# Mutating a minibinder against PilG

The target was the pilus assembly protein PilG from Halieaceae.

Target sequence: MTEQAEDQDIAGVRVAIVDDAKTIRMMMSHTLKKMGCEVESAEDGYRALGLFRRFRPEIIFLDISMPGLDGYQTCSLIRHSEETRDIPVILLSSSDGIFDIARGQARGATAHVSKIPPDAVLRQLIHEHTRTSGVAA

Starting binder sequence: QNLSIDELLERLSGEGMKAFIAAFRNGEPAHREGVKKATPKDAKLLRMAYKELMKQRAEEANQ

Predicted structure:
């Protein structure tokens, strides 16, 4: 890879963040915007569904542990709507939690990471699932 | 005035937010490094925000 092209491959990617913790939404948004992404966030799965229709994200980061409609349930709903079923969904787990990777996969999750992953991990996930697959825009 | 962690983070500069994120992920050593590099305003905000973060984590552990 050329040194000059490393970060710009994901510029302009529309990213949605769904997490009930405002602190997490703020930190993730800051990082992704610095990478050149367009970012919107929602505090729960219900608001997220409306956001997806308006914003049309190219990739979704989705917290598992949300009150009411949790991340597994939200992921299932994403997969059951024709408008959103093909959008990559990355489940977010707490750093001290154990989650069932198989359960996420059964609900149609694309991948799993800890909350606030390193910048390189975020860049790689977004690039892998939006630029190399040709799903962008 | 007792600002919430969210209000404190809204006042940080971009570099201040980067420092808080490092502290969130890596704990006390990263926090100290970030404070040392920060402007006086960000350093004050980072100390307050990290203190609030630690309070929240302690409350979660007290189940």
């Amino acid at each position: 890879m050329t040194e000059q092209a490393e970060d710009q491959d994901i510029a302009g990617v529309r990213v949605a963040i769904v997490d009930d913790a405002k602190t997490i939404r703020m930190m993730m948004s800051h990082t992704l915007k610095k990478m050149g992404c367009e970012v919107e966030s929602a505090e729960d799965g219900y608001r997220a569904l409306g956001l997806f229709r308006r914003f049309r994200p190219e990739i979704i980061f989705l917290d598992i542990s949300m009150p009411g409609l949790d991340g597994y349930q939200t992921c299932s709903l994403i997969r059951h709507s024709e408008e959103t079923r093909d959008i990559p969904v990355i489940l977010l787990s707490s750093s001290d939690g154990i989650f069932d990777i198989a359960r996420g996969q059964a609900r149609g999750a694309t991948a799993h990471v800890s909350k606030i992953p390193p910048d390189a991990v975020l860049r790689q996930l977004i690039h892998e699932h939006t630029r190399t697959s040709g799903v962008a825009a | 005035q007792n600002l919430s962690i969210d209000e404190l983070l809204e006042r940080l500069s971009g570099e201040g937010m980067k420092a808080f994120i490092a502290a969130f992920r890596n704990g006390e050593p990263a926090h100290r490094e970030g404070v040392k590099k920060a402007t006086p305003k960000d350093a004050k905000l980072l100390r307050m925000a990290y203190k609030e973060l630690m309070k929240q984590r302690a409350e979660e552990a007290n189940q």

Every structure and binding outcome here was predicted by computer, not measured.

## Round 1: isoleucine 5 to leucine, phenylalanine 24 to tyrosine

The binder with Leu5 and Tyr24 outperformed the starting design in silico. In its first helix, Leu5 settled against the target's Thr23, which isoleucine had only grazed. In its second, Tyr24 kept phenylalanine's contacts with the target's Met27 and Ile116 but lost Ile24. Both mutations were carried forward, though neither could be credited alone.

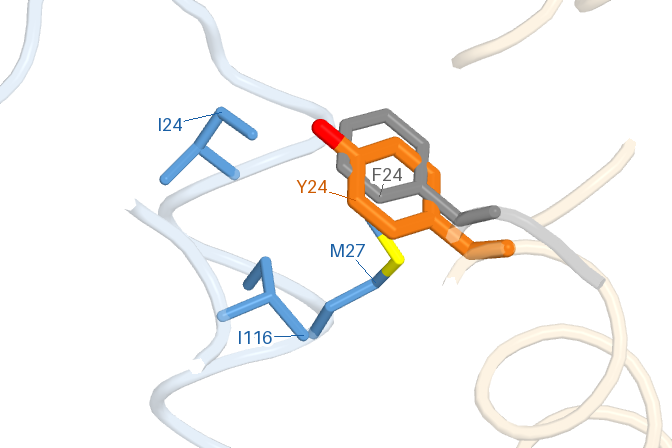
Phenylalanine 24 to tyrosine, with the old side chain gray, the new one orange and the target's Ile24, Met27 and Ile116 blue. Here and below, any dashes link polar atoms that lie close in one sampled model; a bond that most other predictions lack is treated as absent in the text.

## Round 2: leucine 9 to glutamate, glutamate 60 to aspartate

This pair sharply reduced predicted binding relative to the best design so far. Leu9 had rested on the target's Thr23 and Met26, while Glu60, in the binder's fourth helix, had no lasting contact. No reliable complex emerged, plausibly because a charge was poorly suited to leucine's greasy surroundings.

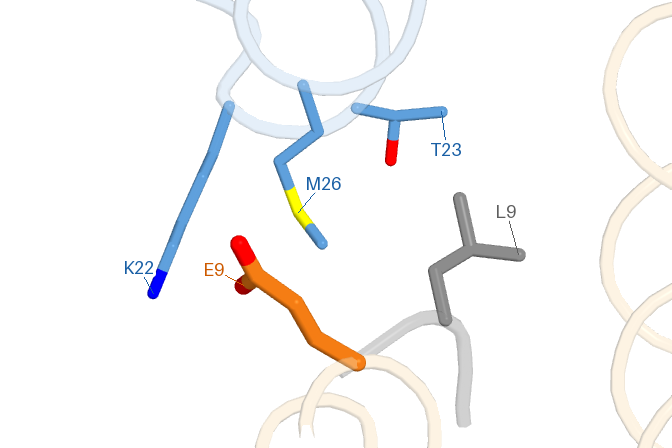
Leucine 9 to glutamate, overlaid on the earlier pose by the target's Lys22, Thr23 and Met26.

## Round 3: glycine 14 to aspartate, glutamate 60 to arginine

Predicted binding improved with Asp14 and Arg60, and both were kept. Gly14 had only brushed the target's His30, whereas Asp14 hydrogen-bonded to it through the backbone. The binder's Lys18 also no longer sat near the target's similarly charged Lys34. Arg60 made no stable contact, though a contribution could not be excluded.

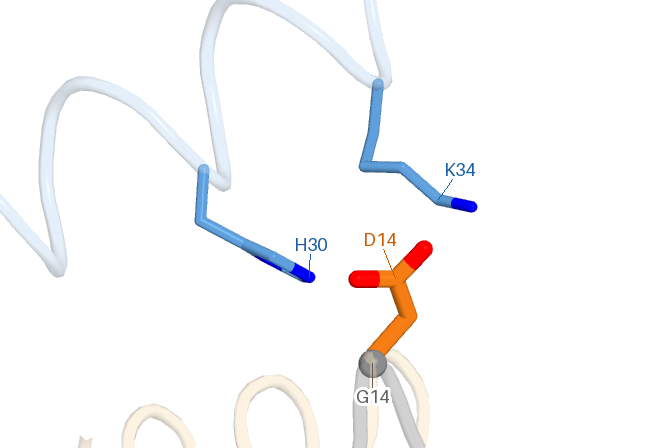
Glycine 14 to aspartate, with the target's His30 and Lys34.

## Round 4: leucine 5 to tyrosine, glutamate 10 to histidine

These first-helix mutations heavily underperformed the best design so far in silico. Leu5 had touched the target's Thr23, and Glu10 had lain against Met26 and formed a salt bridge with Lys22. The variant could not be placed with confidence, perhaps owing to the lost charge pair, the bulkier tyrosine or both.

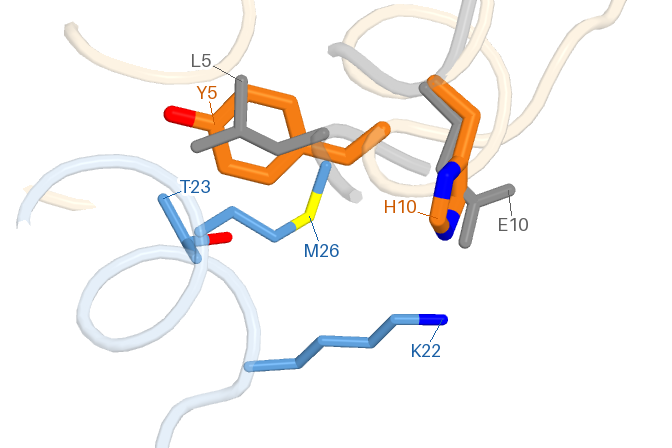
Leucine 5 to tyrosine and glutamate 10 to histidine, overlaid on the earlier pose by the target's Lys22, Thr23 and Met26.

## Round 5: leucine 9 to alanine, arginine 25 to histidine

With Ala9 and His25 in the binder, predicted binding was greatly reduced. Alanine still reached the target's Met26 but not Thr23. Arg25 had hydrogen-bonded to the target backbone at Ile116 and Pro117, leaned on Ile116 and Pro118, and paired with Asp119; histidine held only Ile116. The binder shifted, and its Glu10 lost the target's Lys22 and Met26. Either shorter side chain could have been responsible.

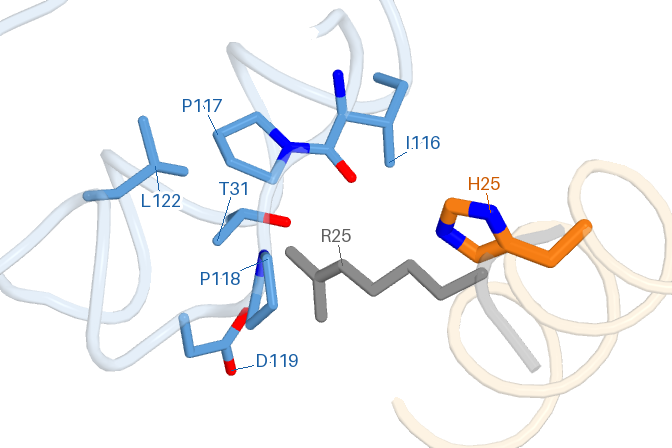
Arginine 25 to histidine, with the target's Ile116, Pro117, Pro118 and Asp119.

## Round 6: lysine 18 to aspartate

Reversing this second-helix charge greatly improved predicted binding, and Asp18 was carried forward. Lysine had scarcely reached the target's His30. Aspartate hydrogen-bonded to it and nestled against the target's Lys34 in a salt bridge. The gain probably came from giving that positive side chain a negative partner.

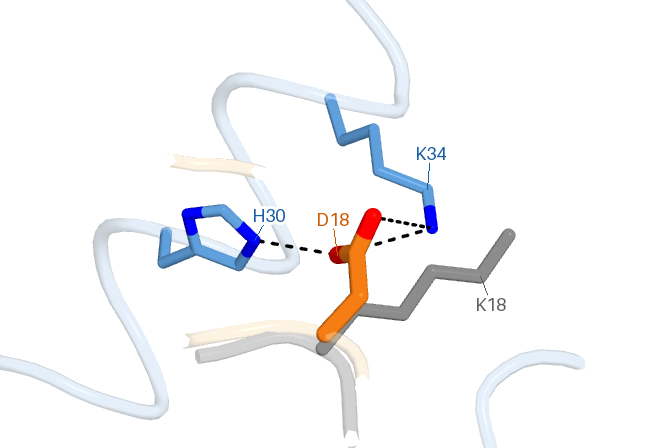
Lysine 18 to aspartate, with the target's His30 and Lys34.

## Round 7: tyrosine 24 to methionine

The Met24 binder underperformed the best design so far by a wide margin in silico. Tyrosine had lain against the target's Met27 and Ile116, and without it no convincing complex was predicted. A flexible chain may have been a poor substitute for a broad, rigid ring.

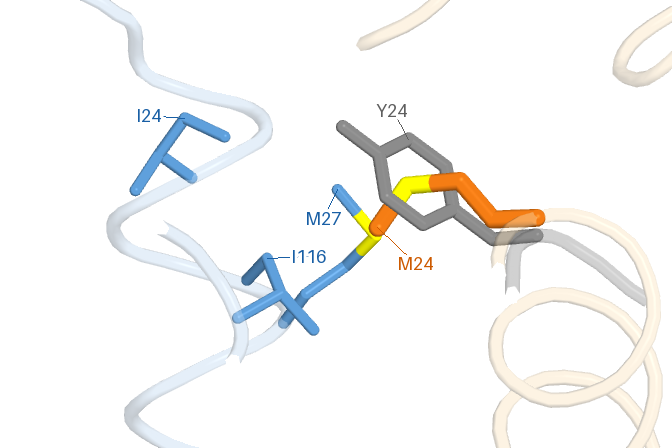
Tyrosine 24 to methionine, with the target's Ile24, Met27 and Ile116.

## Round 8: arginine 25 to tyrosine

Tyrosine at binder position 25 cut predicted binding steeply. Arginine had engaged the target from Ile116 to Asp119, including a hydrogen bond to the Pro117 backbone. The variant's placement was uncertain, possibly because a stiff ring could not follow this loop as a slender polar chain could.

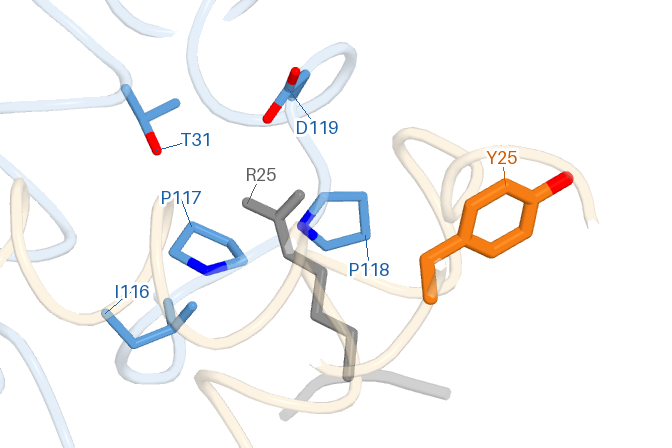
Arginine 25 to tyrosine, overlaid on the earlier pose by the target's Ile116 through Asp119.

## Round 9: aspartate 6 to threonine

Predicted binding was much reduced with Thr6 in the binder. Asp6 had sat against the target's Lys22 and hydrogen-bonded to both the backbone and side chain of Thr23. Threonine gave no dependable arrangement, suggesting that a neutral hydroxyl could not replace a carboxylate, whose oxygens readily accept such bonds.

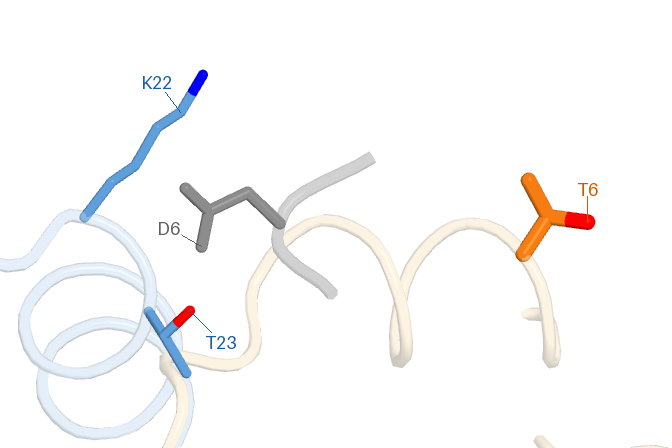
Aspartate 6 to threonine, overlaid on the earlier pose by the target's Lys22 and Thr23.

## Round 10: leucine 5 to asparagine, isoleucine 21 to tyrosine

In silico, this combination fell far short of the best design so far. Leu5 had covered the target's Thr23, and Ile21 its Met27 and His30. With no trustworthy complex to inspect, lost hydrophobic contact at position 5 and crowding at 21 both remained possible causes.

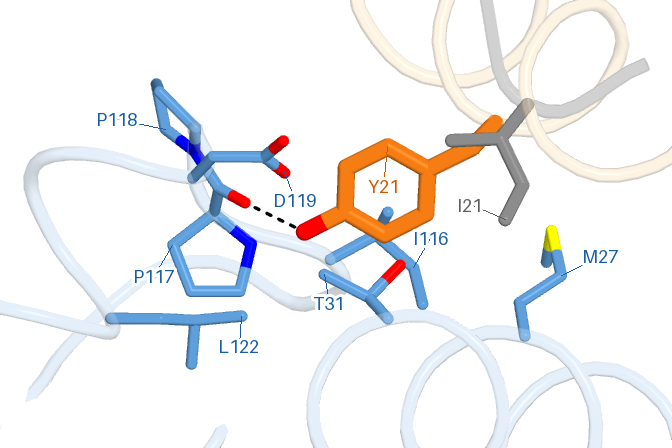
Isoleucine 21 to tyrosine, with target residues including Met27, Thr31 and Ile116.

## Round 11: leucine 9 to tryptophan

The Trp9 binder strongly underperformed in silico. Leucine had touched only the target's Met26 in the best design so far, while tryptophan also reached Met27 and His30. The contacts did not explain the decline, but they showed that touching more of the target need not help.

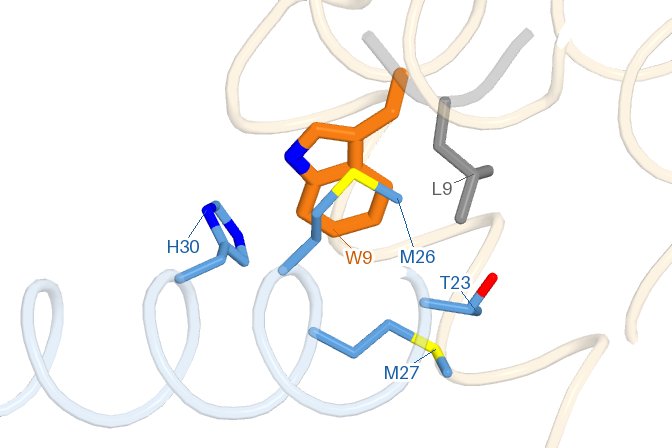
Leucine 9 to tryptophan, with the target's Thr23, Met26, Met27 and His30.

## Round 12: aspartate 18 to tryptophan

Placing tryptophan at binder position 18 greatly reduced predicted binding. Its ring spread over the target's His30, Thr31 and Lys34, but the hydrogen bond to His30 and salt bridge to Lys34 were gone. Broader packing apparently could not compensate for those polar interactions.

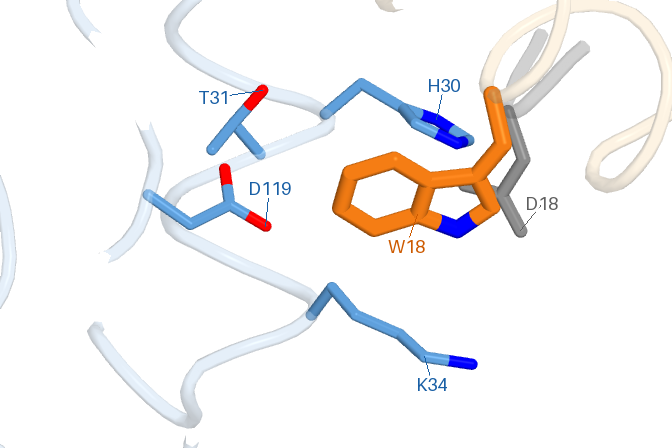
Aspartate 18 to tryptophan, with the target's His30, Thr31, Lys34 and Asp119.

## Round 13: arginine 25 to proline

Predicted binding dropped sharply with Pro25 in the binder. Arginine had reached along the target's Ile116 to Asp119 stretch, whereas the variant found no well-defined position. Proline cannot donate a hydrogen bond and tends to disrupt helices, and either property may have mattered.

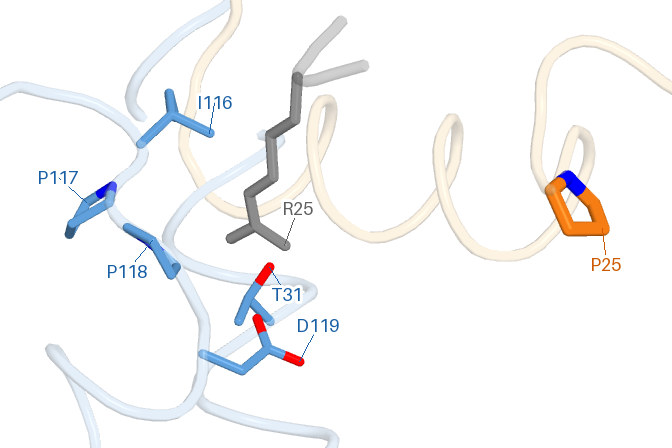
Arginine 25 to proline, overlaid on the earlier pose by the target's Ile116 through Asp119.

## Round 14: arginine 25 to glutamine

The Gln25 binder outperformed the best design so far in silico and replaced it. Glutamine gave up arginine's contact with the target's Pro118 and salt bridge to Asp119. It stayed against Ile116, kept the hydrogen bond to the Pro117 backbone and added another to the Ile116 backbone. Bonding to the loop's main chain therefore seemed more important than charge.

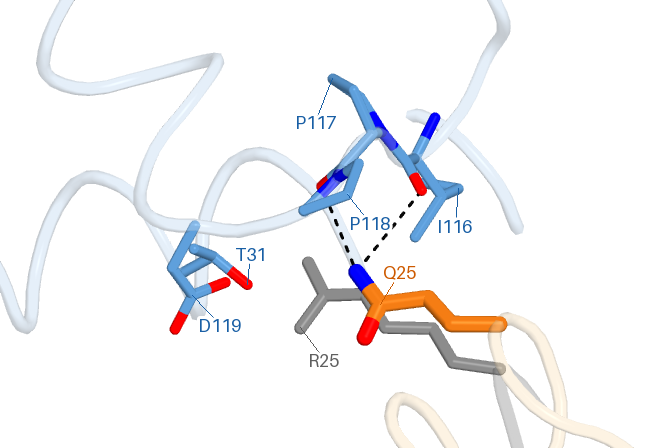
Arginine 25 to glutamine, with the target's Ile116, Pro117, Pro118 and Asp119.

## Round 15: aspartate 6 to serine, methionine 17 to valine

Together, Ser6 and Val17 left predicted binding far below that of the best design so far. Asp6 had hydrogen-bonded to the target's Thr23, and the binder's Met17 had spanned the target's Met26 and His30. No credible complex was obtained. Both replacements may have lacked reach, but their effects could not be separated.

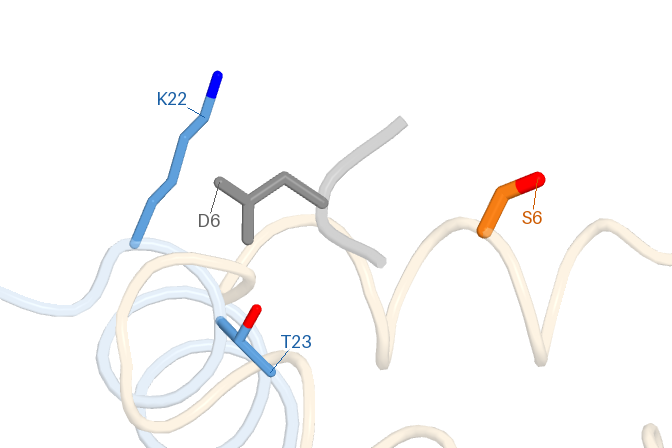
Aspartate 6 to serine, overlaid on the earlier pose by the target's Lys22 and Thr23.

## Round 16: aspartate 18 to asparagine

The Asn18 binder underperformed severely in silico. It shifted on the target, and a hydrogen bond to the target's Lys34 replaced aspartate's salt bridge there and its bond to His30. Because asparagine is similar in shape but neutral, this pointed to negative charge as the key feature at position 18.

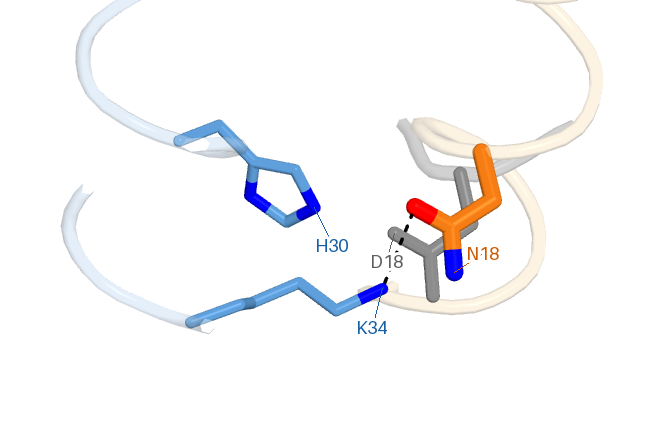
Aspartate 18 to asparagine, with the target's His30 and Lys34.

## The resulting design and what PilG favors

The best design overall came from round 14 and far outperformed the start in silico, with a confidently predicted interface. It differed from the start by carrying Leu5, Asp14, Asp18, Tyr24, Gln25 and Arg60.

Final binder sequence: QNLSLDELLERLSDEGMDAFIAAYQNGEPAHREGVKKATPKDAKLLRMAYKELMKQRAERANQ

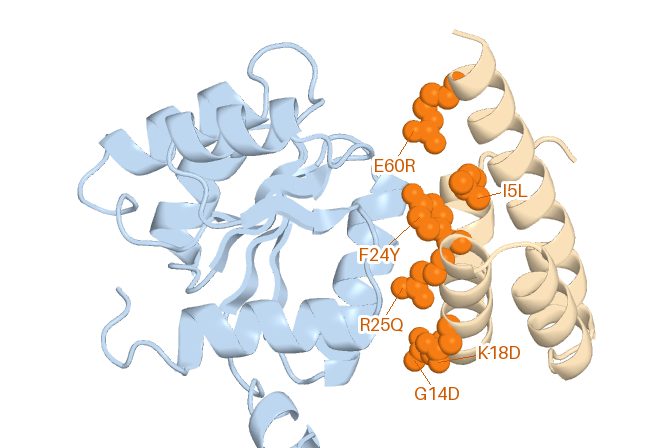
The final complex, with the target pale blue, the binder pale orange and side chains that differ from the start as orange spheres.

The predictions favored a hydrophobic center flanked by acidic residues. The binder's Leu5, Leu9, Met17, Phe20 and Ile21 covered the target helix along Thr23, Met26, Met27 and His30, while an aromatic ring at 24 linked the target's Met27 and Ile116. At one end, the binder's Asp6 and Glu10 met the target's Thr23 and Lys22. At the other, its Asp14 touched the target's His30, and its Asp18 engaged both His30 and Lys34. Binder position 25 did best with a flexible hydrogen-bond donor, glutamine, facing the target backbone at Ile116 and Pro117.

The predictions argued against removing the carboxylate at binder position 6 or 18, trading the ring at 24 for methionine, enlarging Leu9 to tryptophan, or putting tyrosine or proline at 25.